Mutations in a nanobody designed against ribonuclease P protein component 1

Target, ribonuclease P protein component 1 from the DPANN group: MHRRDIPRRELIGLEVKVVDASNKDLIGIHGIMVNETKNTLVIEHENKTKTVFKDQVTLQVKMDGNTVRIDGKMLLGRSEDRVKK

Starting nanobody (VHH), numbered sequentially along the chain: DVQLQESGGGSVQAGGSLTLSCTASGLTFSIYIMGWYRQAPGKERELIATINDGGIIYYKDSVQGRFIITRDNTGDNTKSTVTLQMNRLKPEDTAVYYCNTLDLRRLRVTWGQGTRVTVSS

Structure prediction before any mutation:
Amino acid sequence: MHRRDIPRRELIGLEVKVVDASNKDLIGIHGIMVNETKNTLVIEHENKTKTVFKDQVTLQVKMDGNTVRIDGKMLLGRSEDRVKK
Amino acid sequence: DVQLQESGGGSVQAGGSLTLSCTASGLTFSIYIMGWYRQAPGKERELIATINDGGIIYYKDSVQGRFIITRDNTGDNTKSTVTLQMNRLKPEDTAVYYCNTLDLRRLRVTWGQGTRVTVSS
């Protein structure tokens, strides 16, 4: 299946900012996503990285000249599920 | 390019229901998040409900339990229809409701033109 061949790193490169979180110390973390796991995102800014849990944050994502808020849970199903639903 | 067709808005008394529908066409192989945002007069556009390709759903707390988002894809995955069933509507739900798609591989956003929902007391 061609979908099985897509790298797990397909979300790498997104410009993101944490705009709300259960742990308020995470608000303001921003940068480029450089890695992800099933439940976490790794965000790089100025050669430093921070790891956040996807389901604990609200993200502001910049793409196509737009700034859009998404709940971090939206990124969970895609990184776990490489098979068509 | 993705095209969106929205429908279902209108006016209703408090306690009533409306169903919004949004069909995205022109989808290609990618990762898509679809959902609904709304904008009330004088306020910023706010995230209401979204659903990803894997069926994971988000609801804003103020609509949880009243709104139901569902998504149905064509077998060839070139179209997707997202439906927002809005129950027990309140005057504070009055807004223009926007459907969108986020293409996470191509980093593209497509917005619908918006559908007005008015809830009278």

All structures and effects on binding below were computed, and none was tested experimentally.

(1) With p.Thr50Tyr and p.Leu107Asp, affinity for the target was predicted to fall sharply, and no reliable binding pose emerged. Binder Thr50 (CDR2) had rested against target Met74, while binder Leu107 (CDR3) had lain against target Leu14 and formed a backbone hydrogen bond with target Asp64. Added bulk at 50 or a charge beside a leucine could each have been responsible. The starting nanobody remained the template, meaning the best design so far.

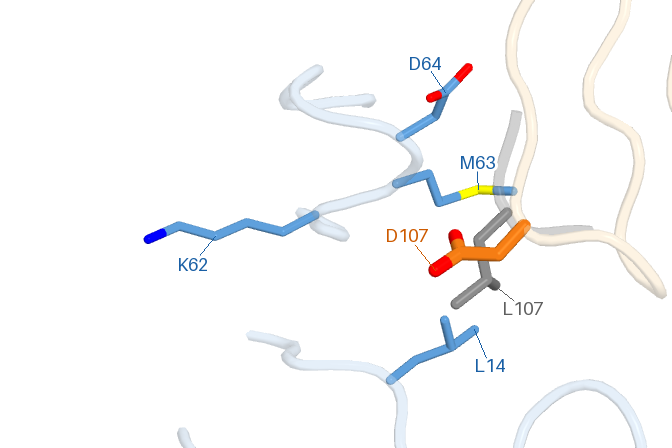
Binder p.Leu107Asp with target Leu14, Lys62, Met63 and Asp64; close-ups show the old side chain in gray, the new one in orange and target residues in blue. Dashes in these pictures mark polar contacts in a single prediction; the discussion ignores those that don't recur across predictions.

(2) Predicted affinity after p.Ile33Tyr: greatly reduced. Binder Ile33 (CDR1) had made a hydrophobic contact with Met74 in a target helix. The candidate could not be placed with confidence, suggesting that a long, rigid ring did not fit where the compact aliphatic side chain had. Isoleucine was kept.

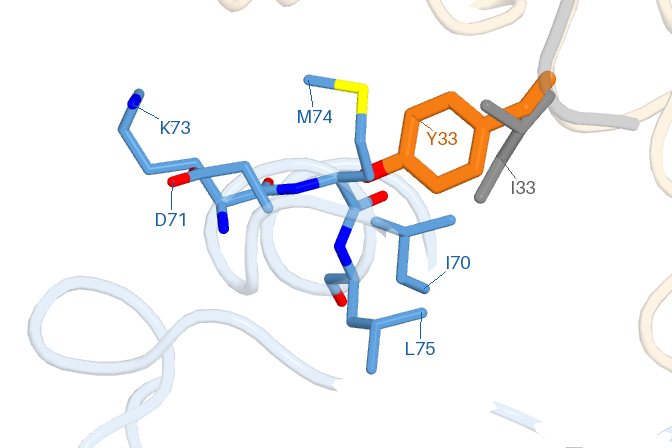
Binder p.Ile33Tyr, overlaid on the template's pose, with target Ile70, Asp71, Lys73, Met74 and Leu75.

(3) In the model, p.Val109Tyr strongly disfavored complex formation. Binder Val109 (CDR3) had nestled against target Asn66 and Val68, with a backbone hydrogen bond to target Asp64. No dependable pose was found with tyrosine, perhaps because its bulk prevented the backbones from approaching. The mutation was dropped.

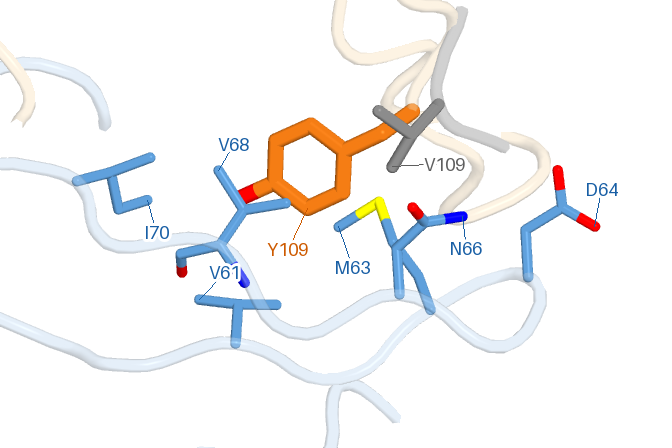
Binder p.Val109Tyr, overlaid on the template's pose, with target Met63, Asp64, Asn66 and Val68.

(4) Introducing p.Arg105Tyr was predicted to raise binding to the target. Binder Arg105 (CDR3) had made no persistent contact, whereas tyrosine lay against target loop residues Ile6, Pro7 and Val83. Covering these nonpolar side chains with a ring plausibly explained the gain. Elsewhere, binder Ile31 moved from target Glu10 and Arg78 to Arg82 and Val83, binder Leu47 reached target Arg69, and binder Thr50 loosened from target Met74. This candidate became the template.

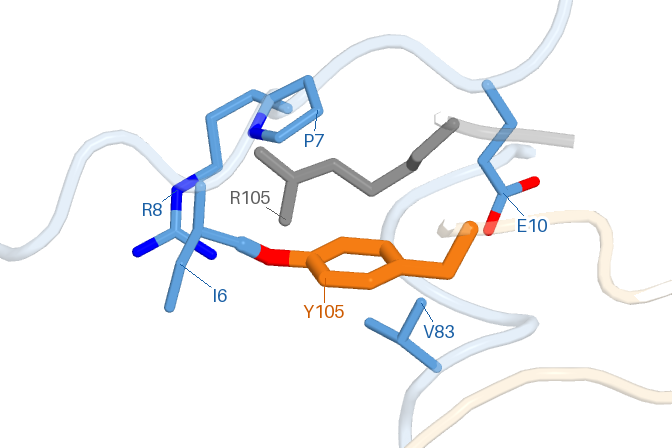
Binder p.Arg105Tyr with target Ile6, Pro7, Arg8, Glu10 and Val83.

(5) Status of p.Phe29Trp with p.Asn52Ala: computed affinity was far below the template's, and the pose was uncertain. Binder Phe29 (CDR1) had only grazed target Val83, while binder Asn52 (CDR2) had hydrogen-bonded to the backbone of target Met74. Alanine's side chain could not make that bond, although the larger ring at 29 might also have interfered. Neither mutation was retained.

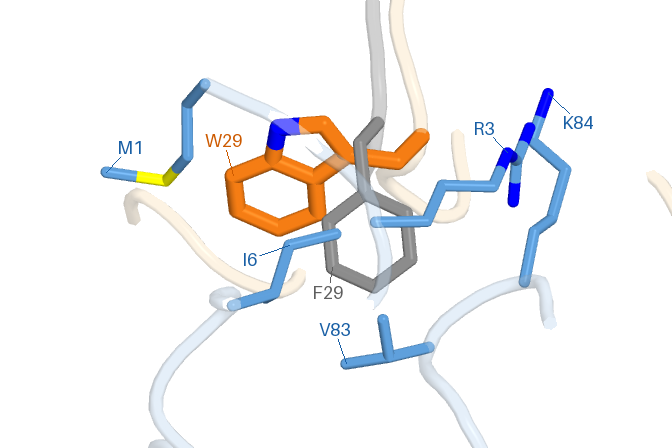
Binder p.Phe29Trp with target Arg3, Ile6, Val83 and Lys84.

(6) As a variant of the template, the candidate carrying p.Ile57Arg and p.Asp103Glu was predicted to be a much weaker binder. Binder Ile57 (CDR2) had brushed target Lys73 and Met74, and binder Asp103 (CDR3) had brushed target Met63. These marginal contacts did not explain why no convincing pose remained. The template was unchanged.

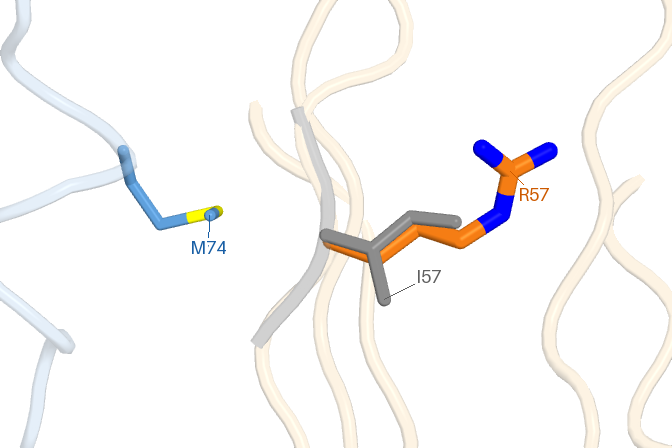
Binder p.Ile57Arg with target Met74.

(7) With p.Leu104Glu and p.Tyr105Ser, both in CDR3, affinity was expected to decrease. Binder Leu104 had lightly touched target Glu10, Leu11 and Leu75. The candidate adopted a different pose, in which its Glu104 hydrogen-bonded to target Thr37 and lay against Thr37 and Thr40. Binder Ser105 found no lasting partner, giving up the tyrosine's contacts with target Ile6, Pro7 and Val83. The new polar contact apparently did not make up for the lost nonpolar ones, and both mutations were discarded.

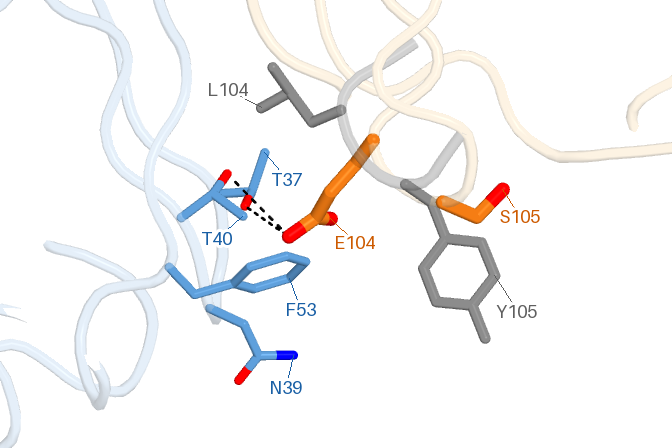
Binder p.Leu104Glu and p.Tyr105Ser, with the template overlaid on the candidate's pose, beside target Thr37, Asn39, Thr40 and Phe53.

(8) Modeled affinity after p.Asn100Asp and p.Leu104Asn: greatly reduced, with no reliable pose. In CDR3, binder Asn100 had skimmed target Val68, and binder Leu104 had skimmed target Glu10, Leu11 and Leu75. Greater polarity near these mostly hydrophobic residues may have been costly, but such slight contacts gave little to go on. The template was kept.

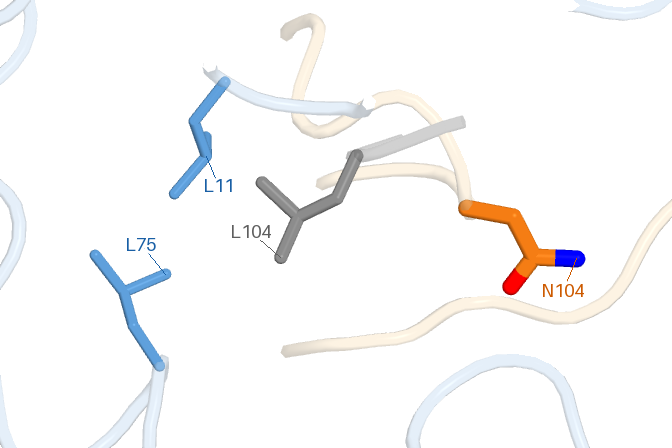
Binder p.Leu104Asn, overlaid on the template's pose, with target Leu11 and Leu75.

(9) Together, p.Asn100Gln and p.Asp103Glu strongly disfavored complex formation in the model, which found no trustworthy pose. Each mutation lengthened a CDR3 side chain by one methylene group. The original residues had been only just in contact with target Val68 and Met63, respectively, so an effect on loop shape was possible, though not shown. Neither was carried forward.

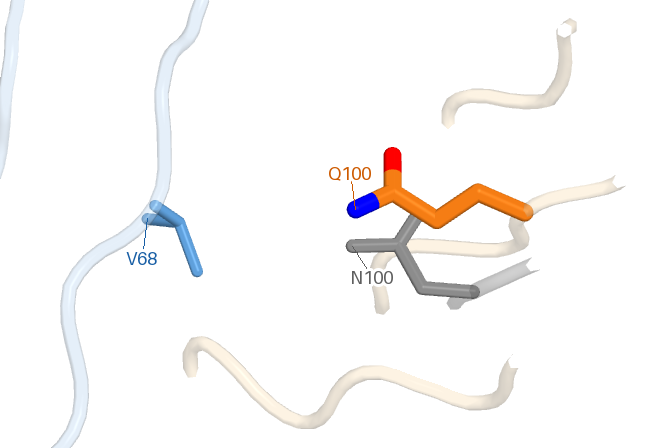
Binder p.Asn100Gln with target Val68.

(10) Introducing p.Tyr58Arg and p.Val109Tyr was predicted to lower binding substantially and left the pose unresolved. Binder Tyr58 (CDR2) had leaned on target Asp71. Binder Val109 had contacted target Met63, Asp64, Asn66 and Val68, with its backbone bonded to Asp64. Arginine might in principle have paired with Asp71, but Tyr109 had already been damaging alone in candidate 3, so the effect at 58 was unknown. The template stood.

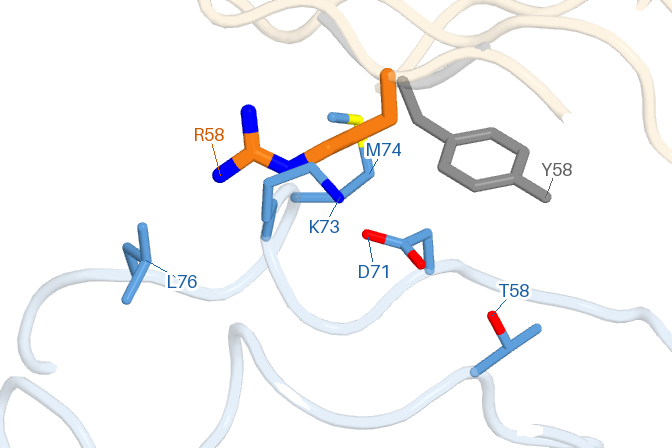
Binder p.Tyr58Arg, overlaid on the template's pose, with target Asp71, Lys73, Met74 and Leu76.

(11) Status of p.Thr50Ile with p.Asn100Asp: predicted affinity was much diminished, and no confident placement was obtained. Binder Thr50 and Asn100 had made only glancing contacts with target Met74 and Val68, respectively. Asp100, shared with candidate 8, was a possible cause, as was added bulk at 50, shared with candidate 1. Both mutations were set aside.

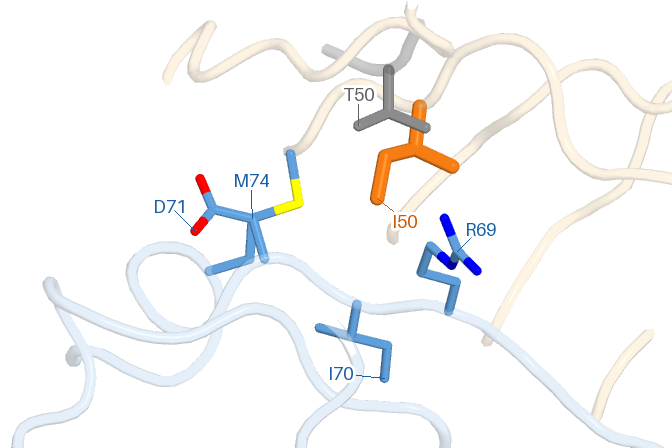
Binder p.Thr50Ile with target Arg69, Ile70, Asp71 and Met74.

(12) As a variant of the template, p.Leu102Val was predicted to bind about equally well. Binder Leu102 (CDR3) had sat against Val68 and Ile70 on a target strand. The shorter valine met target Met63 instead, while binder Leu107 lost its own contact with Met63. One hydrophobic arrangement seemed to have replaced another without net benefit, and leucine stayed.

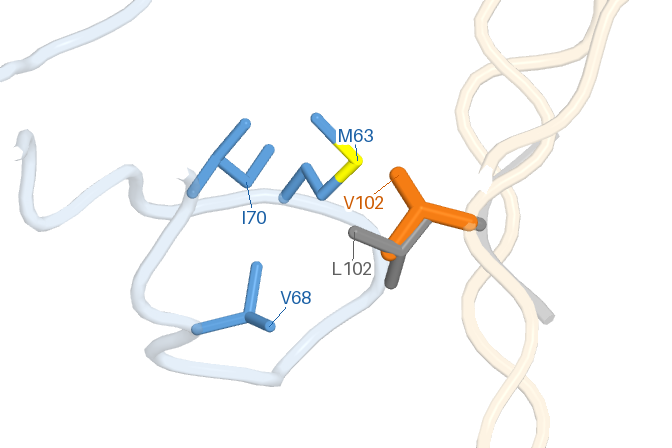
Binder p.Leu102Val with target Met63, Val68 and Ile70.

(13) With p.Ser30Gly and p.Ile31Glu, both in CDR1, affinity was predicted to increase. Binder Ser30 had lacked a stable contact, and glycine only brushed target Arg3. Binder Ile31 had rested on target Arg82 and Val83, whereas glutamate lay against target Arg78 and formed salt bridges with Arg78 and Arg82. Charge complementarity offered a likely explanation, although the glycine's share was not isolated. Binder Leu107 also gained a contact with target Arg9, and binder Ile56 lost one with target Leu76. Both mutations entered the template.

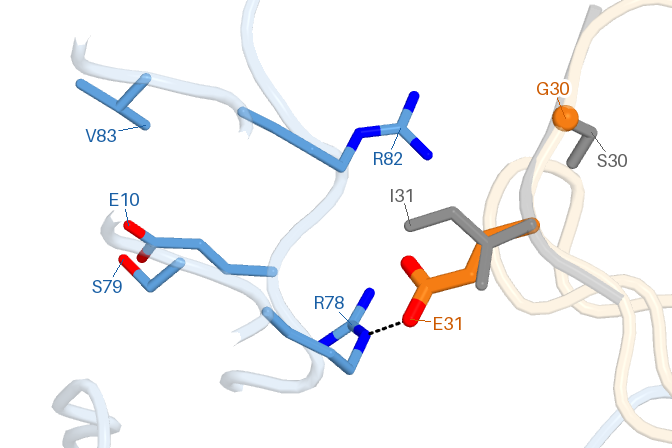
Binder p.Ser30Gly and p.Ile31Glu with target Glu10, Arg78, Ser79, Arg82 and Val83.

(14) Computed affinity after p.Tyr58Asn and p.Val109Pro: greatly reduced, without a credible pose. Binder Tyr58 had covered target Asp71, and binder Val109 had contacted target Met63, Asp64 and Asn66, including the backbone bond to Asp64. Proline, which lacks an amide hydrogen and constrains the chain, could have disrupted that arrangement. Loss of the ring at 58 could also have contributed. Neither mutation was adopted.

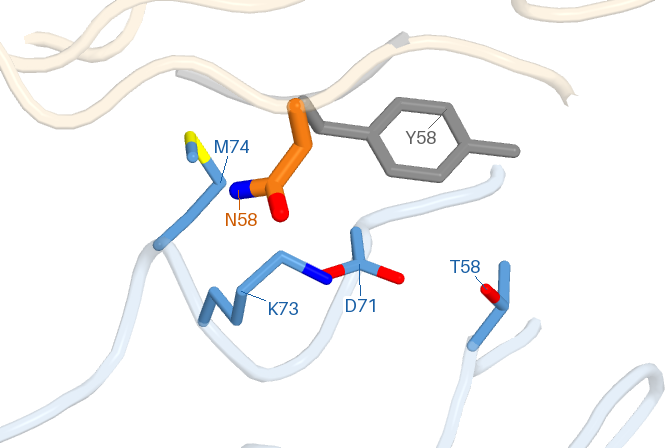
Binder p.Tyr58Asn, overlaid on the template's pose, with target Thr58, Asp71, Lys73 and Met74.

(15) In combination, p.Tyr105Arg and p.Leu107Phe were predicted to favor complex formation, and the pose shifted. Binder Tyr105 had contacted target Ile6 and Arg9. The restored arginine lay along target Pro7, Arg8 and Val83 and formed a backbone-to-backbone hydrogen bond with Arg8. It also bonded to the backbone of target Arg9 and to both backbone and side chain of target Ser79, despite the nearby positive charge of target Arg82. Binder Leu107 had touched target Arg9, Leu14 and Met63; phenylalanine kept the last two and exchanged Arg9 for Arg8 and Gly13.

Binder Phe29 additionally gained target Val83 and Lys84, and target Ile70 passed from binder Leu102 to Leu47. Because Arg105 had made no persistent contact in the starting nanobody, its new role probably depended on the shifted pose, perhaps supported by Phe107 or the CDR1 mutations. This candidate became the template.

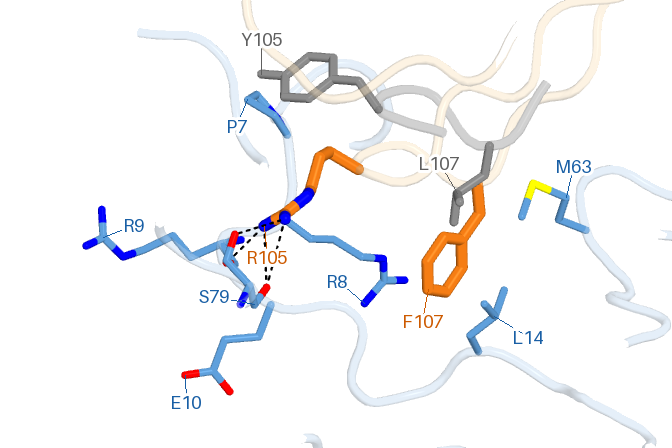
Binder p.Tyr105Arg and p.Leu107Phe with target Pro7, Arg8, Arg9, Leu14, Met63 and Ser79.

(16) Introducing p.Arg106Trp was expected to lower binding sharply. Binder Arg106 (CDR3) had lain against target Asp5 and Pro7 and hydrogen-bonded to the Asp5 backbone. No reliable pose was found with tryptophan, suggesting that a rigid ring could not replace a flexible, positively charged donor here. Arginine was retained.

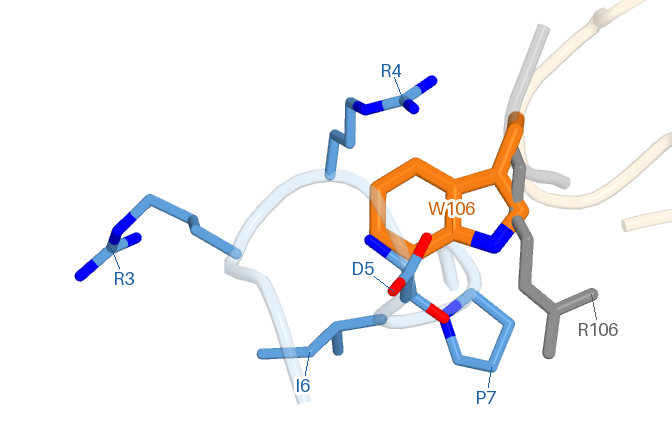
Binder p.Arg106Trp, overlaid on the template's pose, with target Arg4, Asp5, Ile6 and Pro7.

(17) Status of p.Asn100Lys with p.Arg108Tyr: modeled affinity was far below the template's, with no well-defined pose. Binder Arg108 (CDR3) had formed a salt bridge with target Asp5. It had also lain against target Arg4, despite their like charges, and bonded to its backbone. Tyrosine could not preserve the salt bridge, while lysine put a charge where binder Asn100 had grazed target Val68. Either could have mattered, and both were dropped.

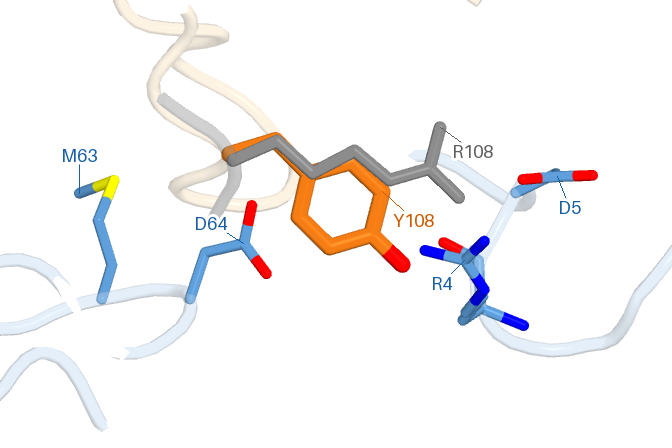
Binder p.Arg108Tyr, overlaid on the template's pose, with target Arg4, Asp5, Met63 and Asp64.

(18) As a variant of the template, the candidate with p.Glu31Leu and p.Asn100His was predicted to be a much weaker binder. Binder Leu31 touched target Glu10 in place of the glutamate's contact and salt bridge with target Arg82. Binder His100 had no consistent partner, where asparagine had grazed target Val68. Binder Tyr37, Leu47 and Arg105 lost contacts with target Val68, Ile70 and Pro7, respectively, although binder Leu102 regained Ile70. The result fitted a preference for an acid at 31, but His100 may have shared the blame. The template was unchanged.

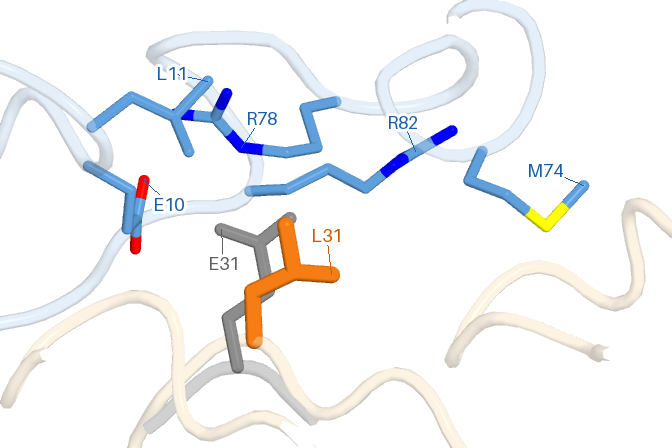
Binder p.Glu31Leu with target Glu10, Leu11, Met74, Arg78 and Arg82.

The best design overall was candidate 15, which had a confidently modeled interface and was predicted to bind far better than the starting nanobody. With position 105 back to arginine, its net mutations were p.Ser30Gly, p.Ile31Glu and p.Leu107Phe.

Final sequence: DVQLQESGGGSVQAGGSLTLSCTASGLTFGEYIMGWYRQAPGKERELIATINDGGIIYYKDSVQGRFIITRDNTGDNTKSTVTLQMNRLKPEDTAVYYCNTLDLRRFRVTWGQGTRVTVSS

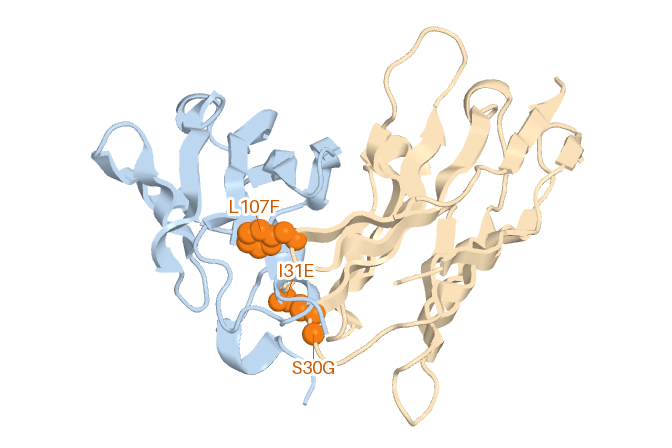
The whole final complex, with the target in pale blue, the binder in pale orange and side chains differing from the start as orange spheres.

For this target, the predictions favored hydrophobic contacts flanked by matched charges and hydrogen bonds. The target surface formed by Leu14, Met63, Val68 and Ile70 was served by binder Phe107, a compact Val109, leucine or valine at 102, and framework Tyr37, Leu47 and Trp111. Target Asp71, Lys73 and Met74 were met by binder Tyr58, Ile56, an aliphatic Ile33 and the hydrogen-bonding Asn52. Near the target's C-terminus, the models favored an acid at binder position 31 facing Arg82, with binder Phe29, Gly30 and Asp53 engaging Lys84. The target's N-terminal segment suited arginines at binder positions 105, 106 and 108, which bonded to its backbone, with Arg108 also pairing with Asp5. Tyrosine had been preferred at 105 in the earlier pose.

The clearest predicted liabilities, each tested alone, were large aromatic residues at binder positions 33, 106 and 109. The predictions also cautioned against enlarging binder Thr50, making positions 104 or 107 polar, or replacing Asn100, Asp103 or Tyr58, although those mutations were only examined in pairs.